Nanobody binding to ClpS

The target is the ATP-dependent Clp protease adapter protein ClpS from Rhizobiaceae.

Target sequence: MAEDIILKPKTITKPKLERPKLYKVILVNDDYTPREFVIMVLKAVFRMSEETGYRVMLTAHRLGTSVVVVCARDIAETKSKEAMDLAKEAGFPLMFTTEPEE

Starting nanobody, numbered sequentially along the chain: EVKLVESGGGLVQPGGSLRLSCAASGGFTNFYVAGWYRQTPGKQRDLVADIRYGGRANYGDSVKGRFTISRDNTKNTVYLQMNSLKPEDTAVYYCARGYSIRKEPGEEDYDYWGQGTQVTVSS

This is the structural model for those sequences.
């Protein structure tokens, strides 16, 4: 038996790029934290403009929650902790949660 | 537009006291960090004290034990109580406000600065 020589063009395959799993940071509305303090935290920790911070705060007030940012897990957890530490220092129950985007 | 206005400066004898005030007005005035800096002619600004929203404060080494920074968040006002004043405390004092959450903020971490108030300590 003779096998034919098969000449195939070589295709250079790119390495698979796996999308990193992203997490949402979610502002949870409460009835005790002053609105101006919420906006201050959004500006200080999440670098929002005053206008964006106001809209995020109002969304949480209206809907119960608002998505603040979508980012890598470590960053989401770090920024959520920073924001809640500011609130704890000031004596407010302000809460941020993290959850997978999917 | 946010404006910061210092008051309470003036001439005082060595060993005397002054209380500086810094009021914020215009726009959104609820800042996380506030500070006092001072500058003598020909020198860079030096940190006097800074204070976080919750009241935690830091002081420059030359003023520890003599100066006290405080803030009233309901009035958007920051104070510097200066006791046991020395001629070396003579300077223009500037207040600053910002949103930095760094443990030790520098001048670049402040978004707004006052015009300054003169403190002169001489006999």
């Amino acid at each position: 038996m003779a096998e034919d020589i098969i000449l195939k063009p070589k295709t250079i395959t790119k390495p698979k790029l796996e999308r990193p799993k992203l997490y949402k940071v979610i502002l949870v509305n409460d009835d005790y934290t002053p609105r101006e303090f919420v906006i201050m935290v959004l500006k200080a920790v999440f670098r929002m403009s005053e206008e964006t911070g106001y809209r995020v705060m109002l969304t949480a007030h209206r809907l119960g929650t608002s998505v603040v940012v979508v980012c890598a897990r470590d960053i989401a957890e770090t920024k959520s902790k920073e924001a809640m530490d500011l609130a704890k220092e000031a004596g407010f129950p302000l809460m941020f949660t993290t959850e997978p985007e999917e | 537009e946010v404006k910061l206005v210092e008051s309470g400066g003036g001439l005082v004898q060595p060993g005397g006291s002054l209380r500086l005030s810094c009021a914020a007005s215009g726009g959104f005035t609820n800042f996380y960090v506030a500070g006092w800096y001072r500058q003598t002619p020909g020198k860079q600004r030096d940190l006097v004290a800074d204070i976080r929203y919750g009241g935690r404060a830091n002081y420059g080494d030359s003023v520890k034990g003599r100066f006290t920074i405080s803030r009233d968040n309901t009035k958007n006002t920051v104070y510097l109580q200066m006791n046991s004043l020395k001629p070396e405390d003579t300077a223009v004092y500037y207040c600053a406000r910002g949103y930095s959450i760094r443990k030790e903020p520098g001048e670049e971490d402040y978004d707004y600065w006052g015009q300054g108030t003169q403190v002169t300590v001489s006999s």

Every structure and binding outcome here comes from computation, and none has been measured.

The first mutant, containing Y53N and I101Y, is predicted to bind far more loosely than the starting design. Originally, binder Y53 in CDR2 lies against target F37, M40 and A90, while binder I101 in CDR3 meets target E82 and L86. Asparagine takes a ring away from a nonpolar patch, and tyrosine adds bulk at 101. Either could be costly, but the mutant has no reliable pose to inspect. The start remains the incumbent, the best design so far and the parent of the next mutant.

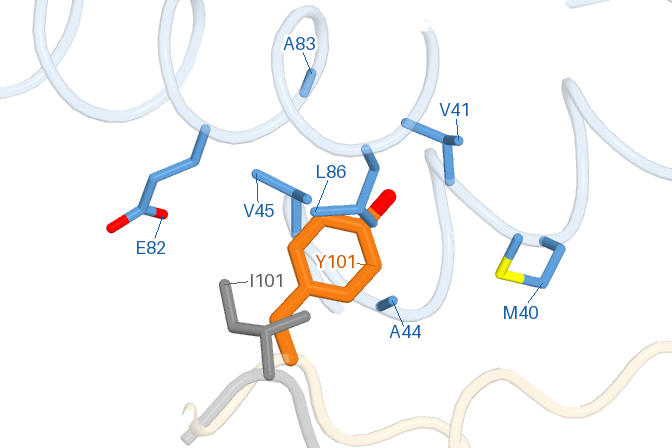
I101Y laid onto the earlier pose near target A44, V45, E82 and L86, with the old side chain gray, the new one orange and target residues blue. Each close-up shows one of several predicted models, with close polar atoms joined by dashes; the text counts only contacts that most of the models share.

The predicted effect of Y32F on binding is strongly negative. Binder Y32 in CDR1 rests on target M40 and L86 and hydrogen-bonds to target E89. The swap removes only a hydroxyl, yet the binder can no longer be placed with confidence. This suggests that a ring here benefits from a polar tip near the target's glutamate. Y32 stays.

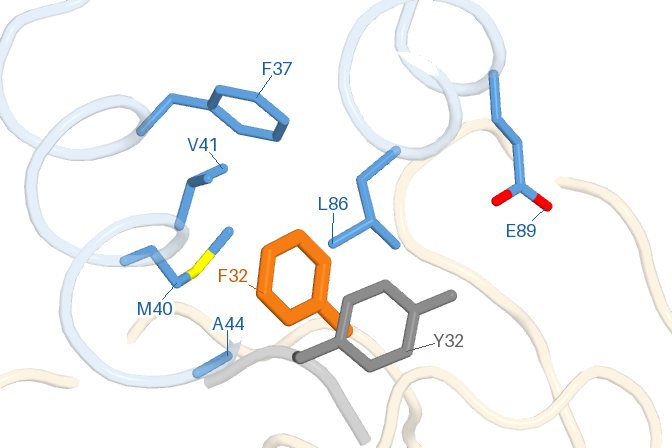
Y32F beside target M40, L86 and E89.

Together, G54N and Y99D are expected to weaken binding greatly. Binder G54 only grazes target E89, whereas binder Y99 in CDR3 covers target M40, K43 and A44 and hydrogen-bonds to the lysine. Aspartate might pair with that lysine, but it cannot supply a ring's broad surface. No dependable pose emerges, neither swap can be singled out, and both are dropped.

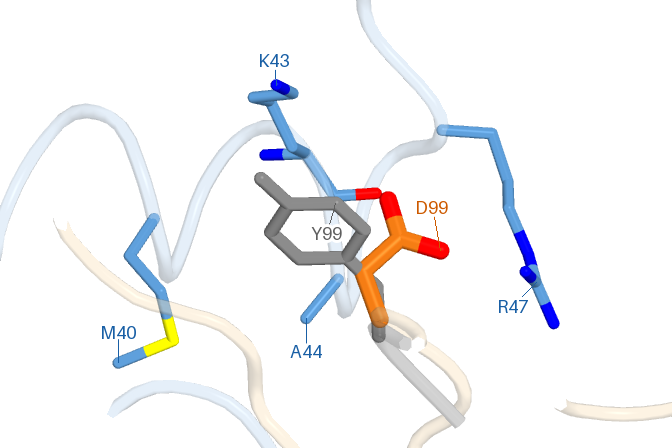
Y99D laid onto the earlier pose, with target M40, K43, A44 and R47.

After F28K and G54K, predicted binding is sharply reduced. Binder F28 in CDR1 sits against target E36, I39 and E50, and binder G54 is near target E89. Lysines look plausible beside these glutamates, but the modelled complex is too uncertain to show any pairing. An acidic residue also offers carbon atoms for packing, which a ring may use better than a flexible, charged chain. The incumbent stands.

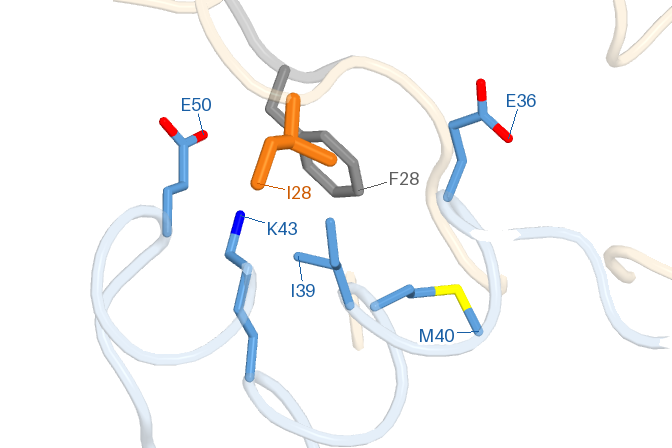
F28I among target E36, I39, M40, K43 and E50.

Correction of order: the F28K and G54K mutant just described is tried after the one containing F28I and Y99T, and both are made from the starting design. The sequence containing F28I and Y99T is also predicted to bind far more loosely. It replaces the binder rings facing target I39 and K43 with shorter, branched side chains. Lost reach is a reasonable inference, though there is no trustworthy pose to confirm it. Neither swap is kept.

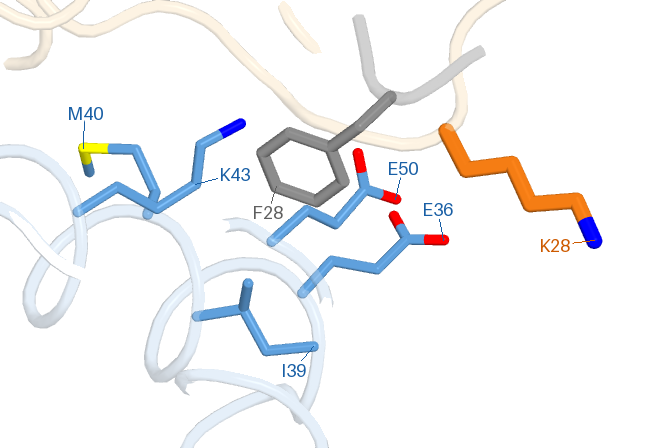
F28K laid onto the earlier pose near target E36, I39 and E50.

The computed effect of Y32P with G54S is positive. Binder P32 touches target M40 and A44, giving up the tyrosine's contact with target L86 and its hydrogen bond to target E89. Binder S54 now lies against E89, which glycine hardly reached. Elsewhere, binder Y99 loses target M40 and binder I101 loses target L86. Proline may stiffen CDR1 while serine adds contact, but their contributions cannot be separated. This mutant becomes the incumbent.

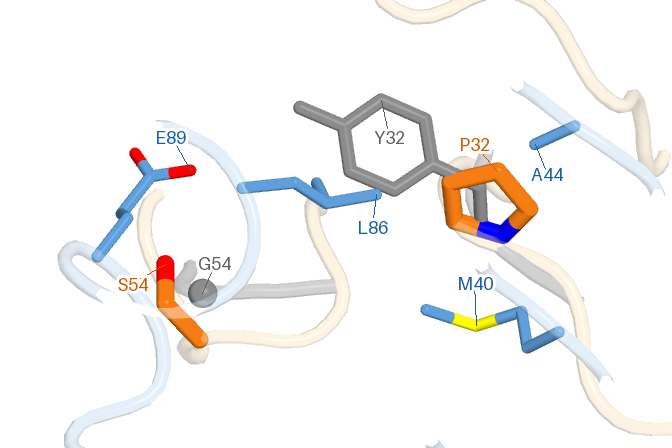
Y32P and G54S with target M40, A44, L86 and E89.

I101T is expected to improve binding. In the incumbent, binder I101 contacts target V45 and E82. Threonine stays against E82 and adds a hydrogen bond to it, so a small polar side chain seems suited to this acidic spot. Farther away, binder T29 gains contact with target I39 and a hydrogen bond to target K43, and the backbone of binder N30 bonds to target E36. A salt bridge from binder R56 to target E89 is lost. T101 is carried forward.

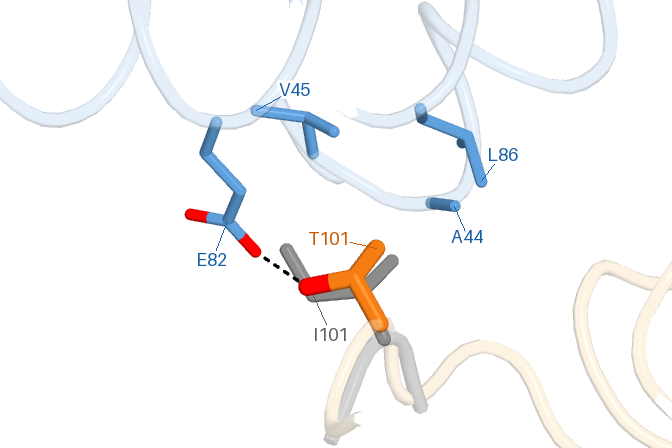
I101T beside target A44, V45, E82 and L86.

After F31Y and P32F, modelled binding is greatly reduced. Binder F31 only brushes target M40, while binder P32 meets target M40 and A44. The new side chains cannot be located reliably. Phenylalanine at 32 again accompanies a large loss, although F31Y may share the responsibility. The incumbent is unchanged.

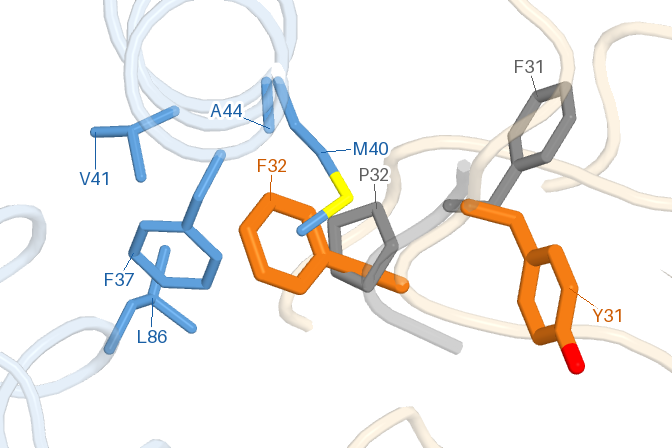
P32F and F31Y near target F37, M40, A44 and L86.

The sequence containing T29Q is predicted to bind more loosely. Binder T29 in CDR1 nestles against target E36, I39 and M40 and hydrogen-bonds to target K43. Glutamine holds no lasting contact, perhaps because its polar group sits too far from the backbone. Binder F28 and N30 gain some packing, but N30 and binder Y53 lose their hydrogen bonds to target E36. The swap is discarded.

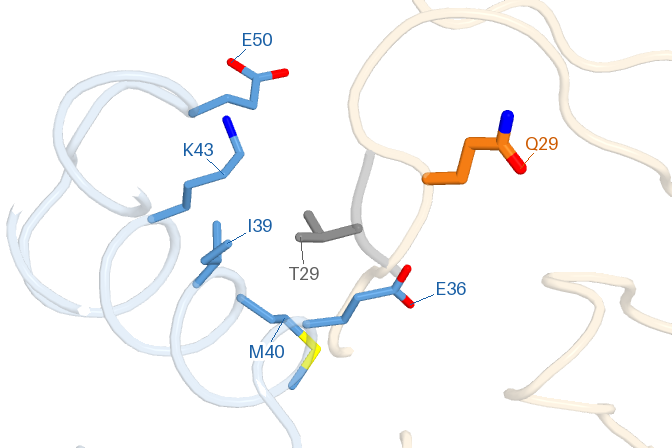
T29Q with target E36, I39, M40 and K43.

The predicted effect of T29Y is strongly negative. Tyrosine keeps none of the threonine's contacts, and the backbone bond from binder N30 to target E36 disappears again. A hydroxyl alone is apparently insufficient, and this arrangement of the loop seems to favor one on a short side chain. T29 stays.

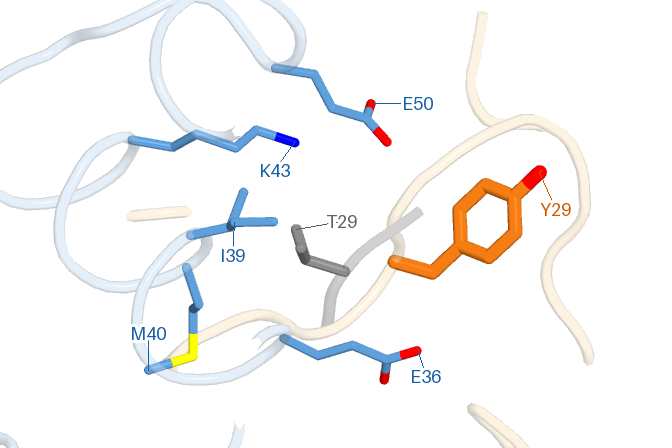
T29Y with target E36, I39, M40 and K43.

G27Y with Y53L is expected to weaken binding severely. Binder G27 has only a glancing contact with target E50. Binder Y53 covers target F37, M40 and A90 and, in this incumbent, hydrogen-bonds to target E36. Leucine is nonpolar but lacks both ring and hydroxyl, and replacing glycine may strain CDR1. Without a credible pose, both explanations remain open. Neither swap is retained.

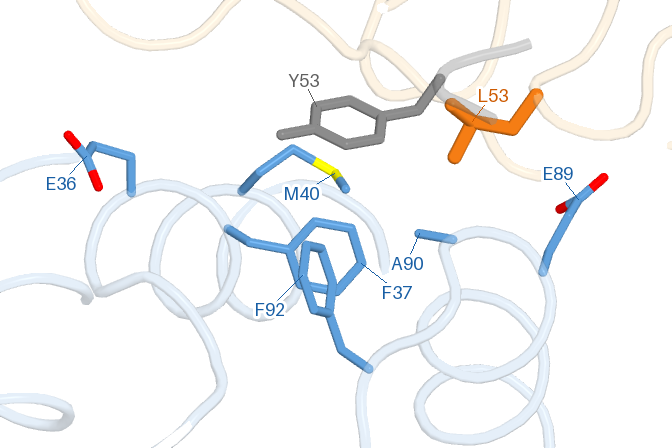
Y53L near target E36, F37, M40 and A90.

After F28I and P32F, computed binding falls steeply. In the incumbent, binder F28 contacts target I39 and E50, with a backbone hydrogen bond to the latter, and binder P32 meets target M40 and A44. The mutant's placement is uncertain. Both swaps have appeared in poor mutants before, and this pairing cannot apportion the loss. The incumbent holds.

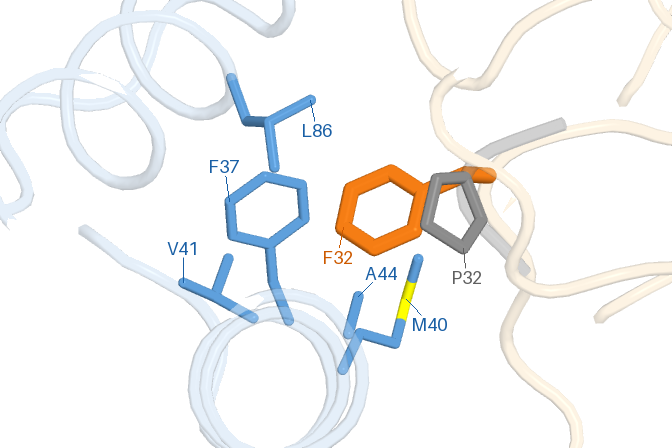
P32F beside target F37, M40, A44 and L86.

The sequence containing T29V and Y99D is predicted to bind more loosely. Valine resembles threonine in shape but lacks the hydroxyl to bond with target K43, and it makes no stable contact. Binder D99 keeps the tyrosine's contact with target A44 but loses K43, despite their opposite charges. Binder N30 and Y53 lose their bonds to target E36. Extra packing by binder F28 and a hydrogen bond from binder S54 to target E89 apparently fail to compensate, and the pair is dropped.

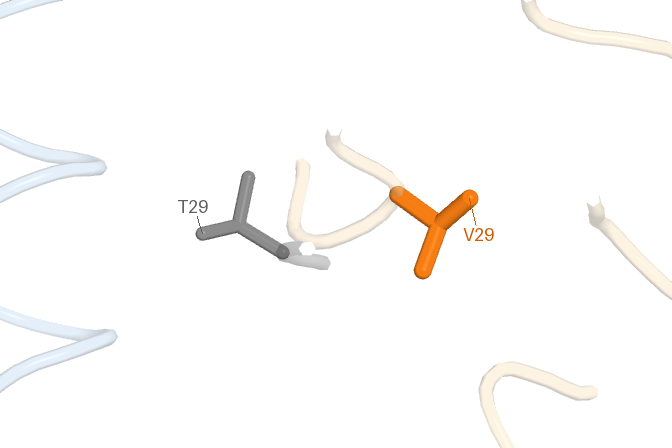
T29V, with the old binder laid onto the new pose.

The modelled effect of Y53W is strongly negative. Tryptophan still meets target F37 and M40, but loses target A90 and the hydrogen bond to target E36. Binder T29 also lets go of target I39 and K43, while binder N30 trades its backbone bond to E36 for a bond to that residue's backbone. The larger ring probably fits differently enough to disturb CDR1. Y53 remains.

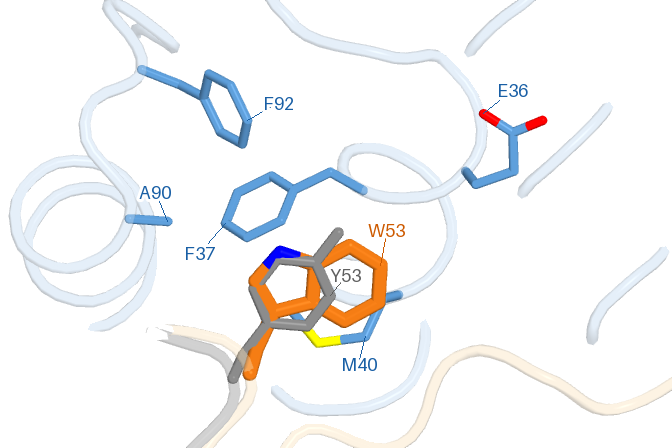
Y53W among target E36, F37, M40, A90 and F92.

Y53N with S54D is expected to weaken binding greatly. The first swap removes the ring lying on target F37, M40 and A90. The second puts a negative charge where serine touches target E89. Lost packing and charge repulsion are both plausible, but no convincing pose is available to distinguish them. The incumbent is kept.

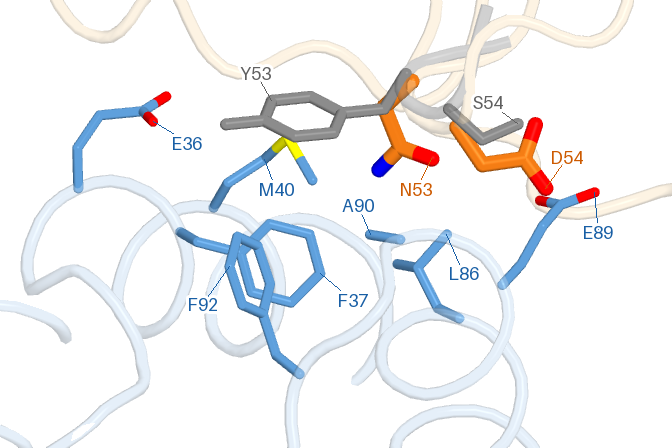
Y53N and S54D laid onto the earlier pose near target F37, M40, E89 and A90.

After T101Y, predicted binding is much reduced. Tyrosine preserves the threonine's contact and hydrogen bond with target E82 and adds target A44, V45 and L86, so the local contacts do not explain the loss. Across the interface, however, binder T29 loses target I39 and K43, and binder N30 loses its backbone bond to target E36. Bulk in CDR3 may shift the binder at CDR1's expense. T101 stays.

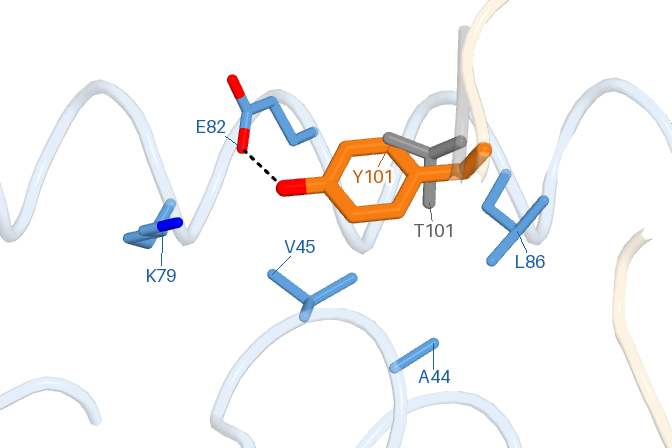
T101Y with target A44, V45, E82 and L86.

The sequence containing N30V and P32Y is predicted to bind more tightly. Binder V30 replaces the asparagine's backbone hydrogen bond with packing against target E36 and M40. The restored binder Y32 meets target M40 and L86, where proline met M40 and A44. Binder F28 gains target M40 and K43, and binder R56 regains its salt bridge to target E89. In exchange, binder T29 loses target I39 and K43, and binder R52 loses target E89. Fuller nonpolar cover around M40 may outweigh these losses, though neither swap can be credited alone. Both are kept.

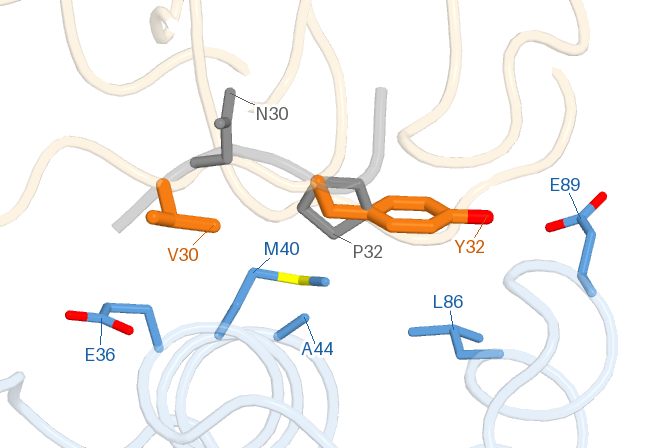
P32Y and N30V with target E36, M40, A44, L86 and E89.

This last mutant is the best overall, with a confidently modelled interface and predicted binding far better than the start's. Its net changes are N30V, G54S and I101T.

Final sequence: EVKLVESGGGLVQPGGSLRLSCAASGGFTVFYVAGWYRQTPGKQRDLVADIRYSGRANYGDSVKGRFTISRDNTKNTVYLQMNSLKPEDTAVYYCARGYSTRKEPGEEDYDYWGQGTQVTVSS

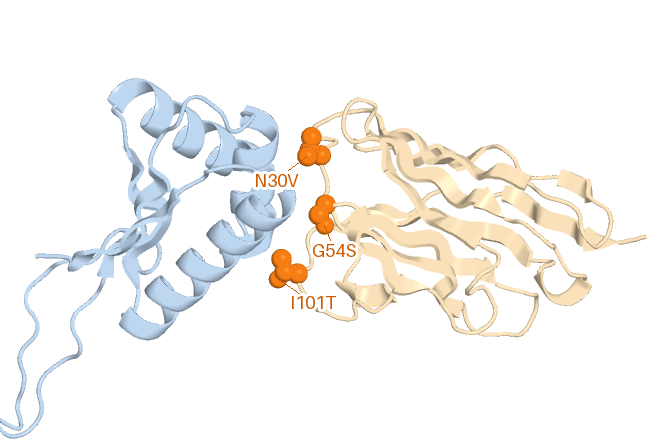
The final complex, with the target pale blue, the binder pale orange and side chains that differ from the start as orange spheres.

The predictions favor a binder that surrounds target M40 and its helical neighbors with rings and nonpolar surface, supplied by binder F28, V30, Y32, Y53 and Y99. Every mutant replacing F28, Y53 or Y99 fares worse, although only Y53W tests such a change alone. Binder position 32 accepts tyrosine, or proline alongside S54, while every mutant with phenylalanine there does badly. The original hydrogen bond from Y32 to target E89 cannot be the whole reason, since the final design lacks it.

At the target's acidic residues, the predictions favor polar partners: a compact threonine at binder 101 for target E82, and binder S54 and R56 for target E89. They also prefer threonine at binder 29 to the alternatives tried, though its contacts depend on the rest of the loop. They argue against tyrosine at 29 or 101, tryptophan at 53 and, less certainly because these come only in paired swaps, asparagine, lysine or aspartate at 54.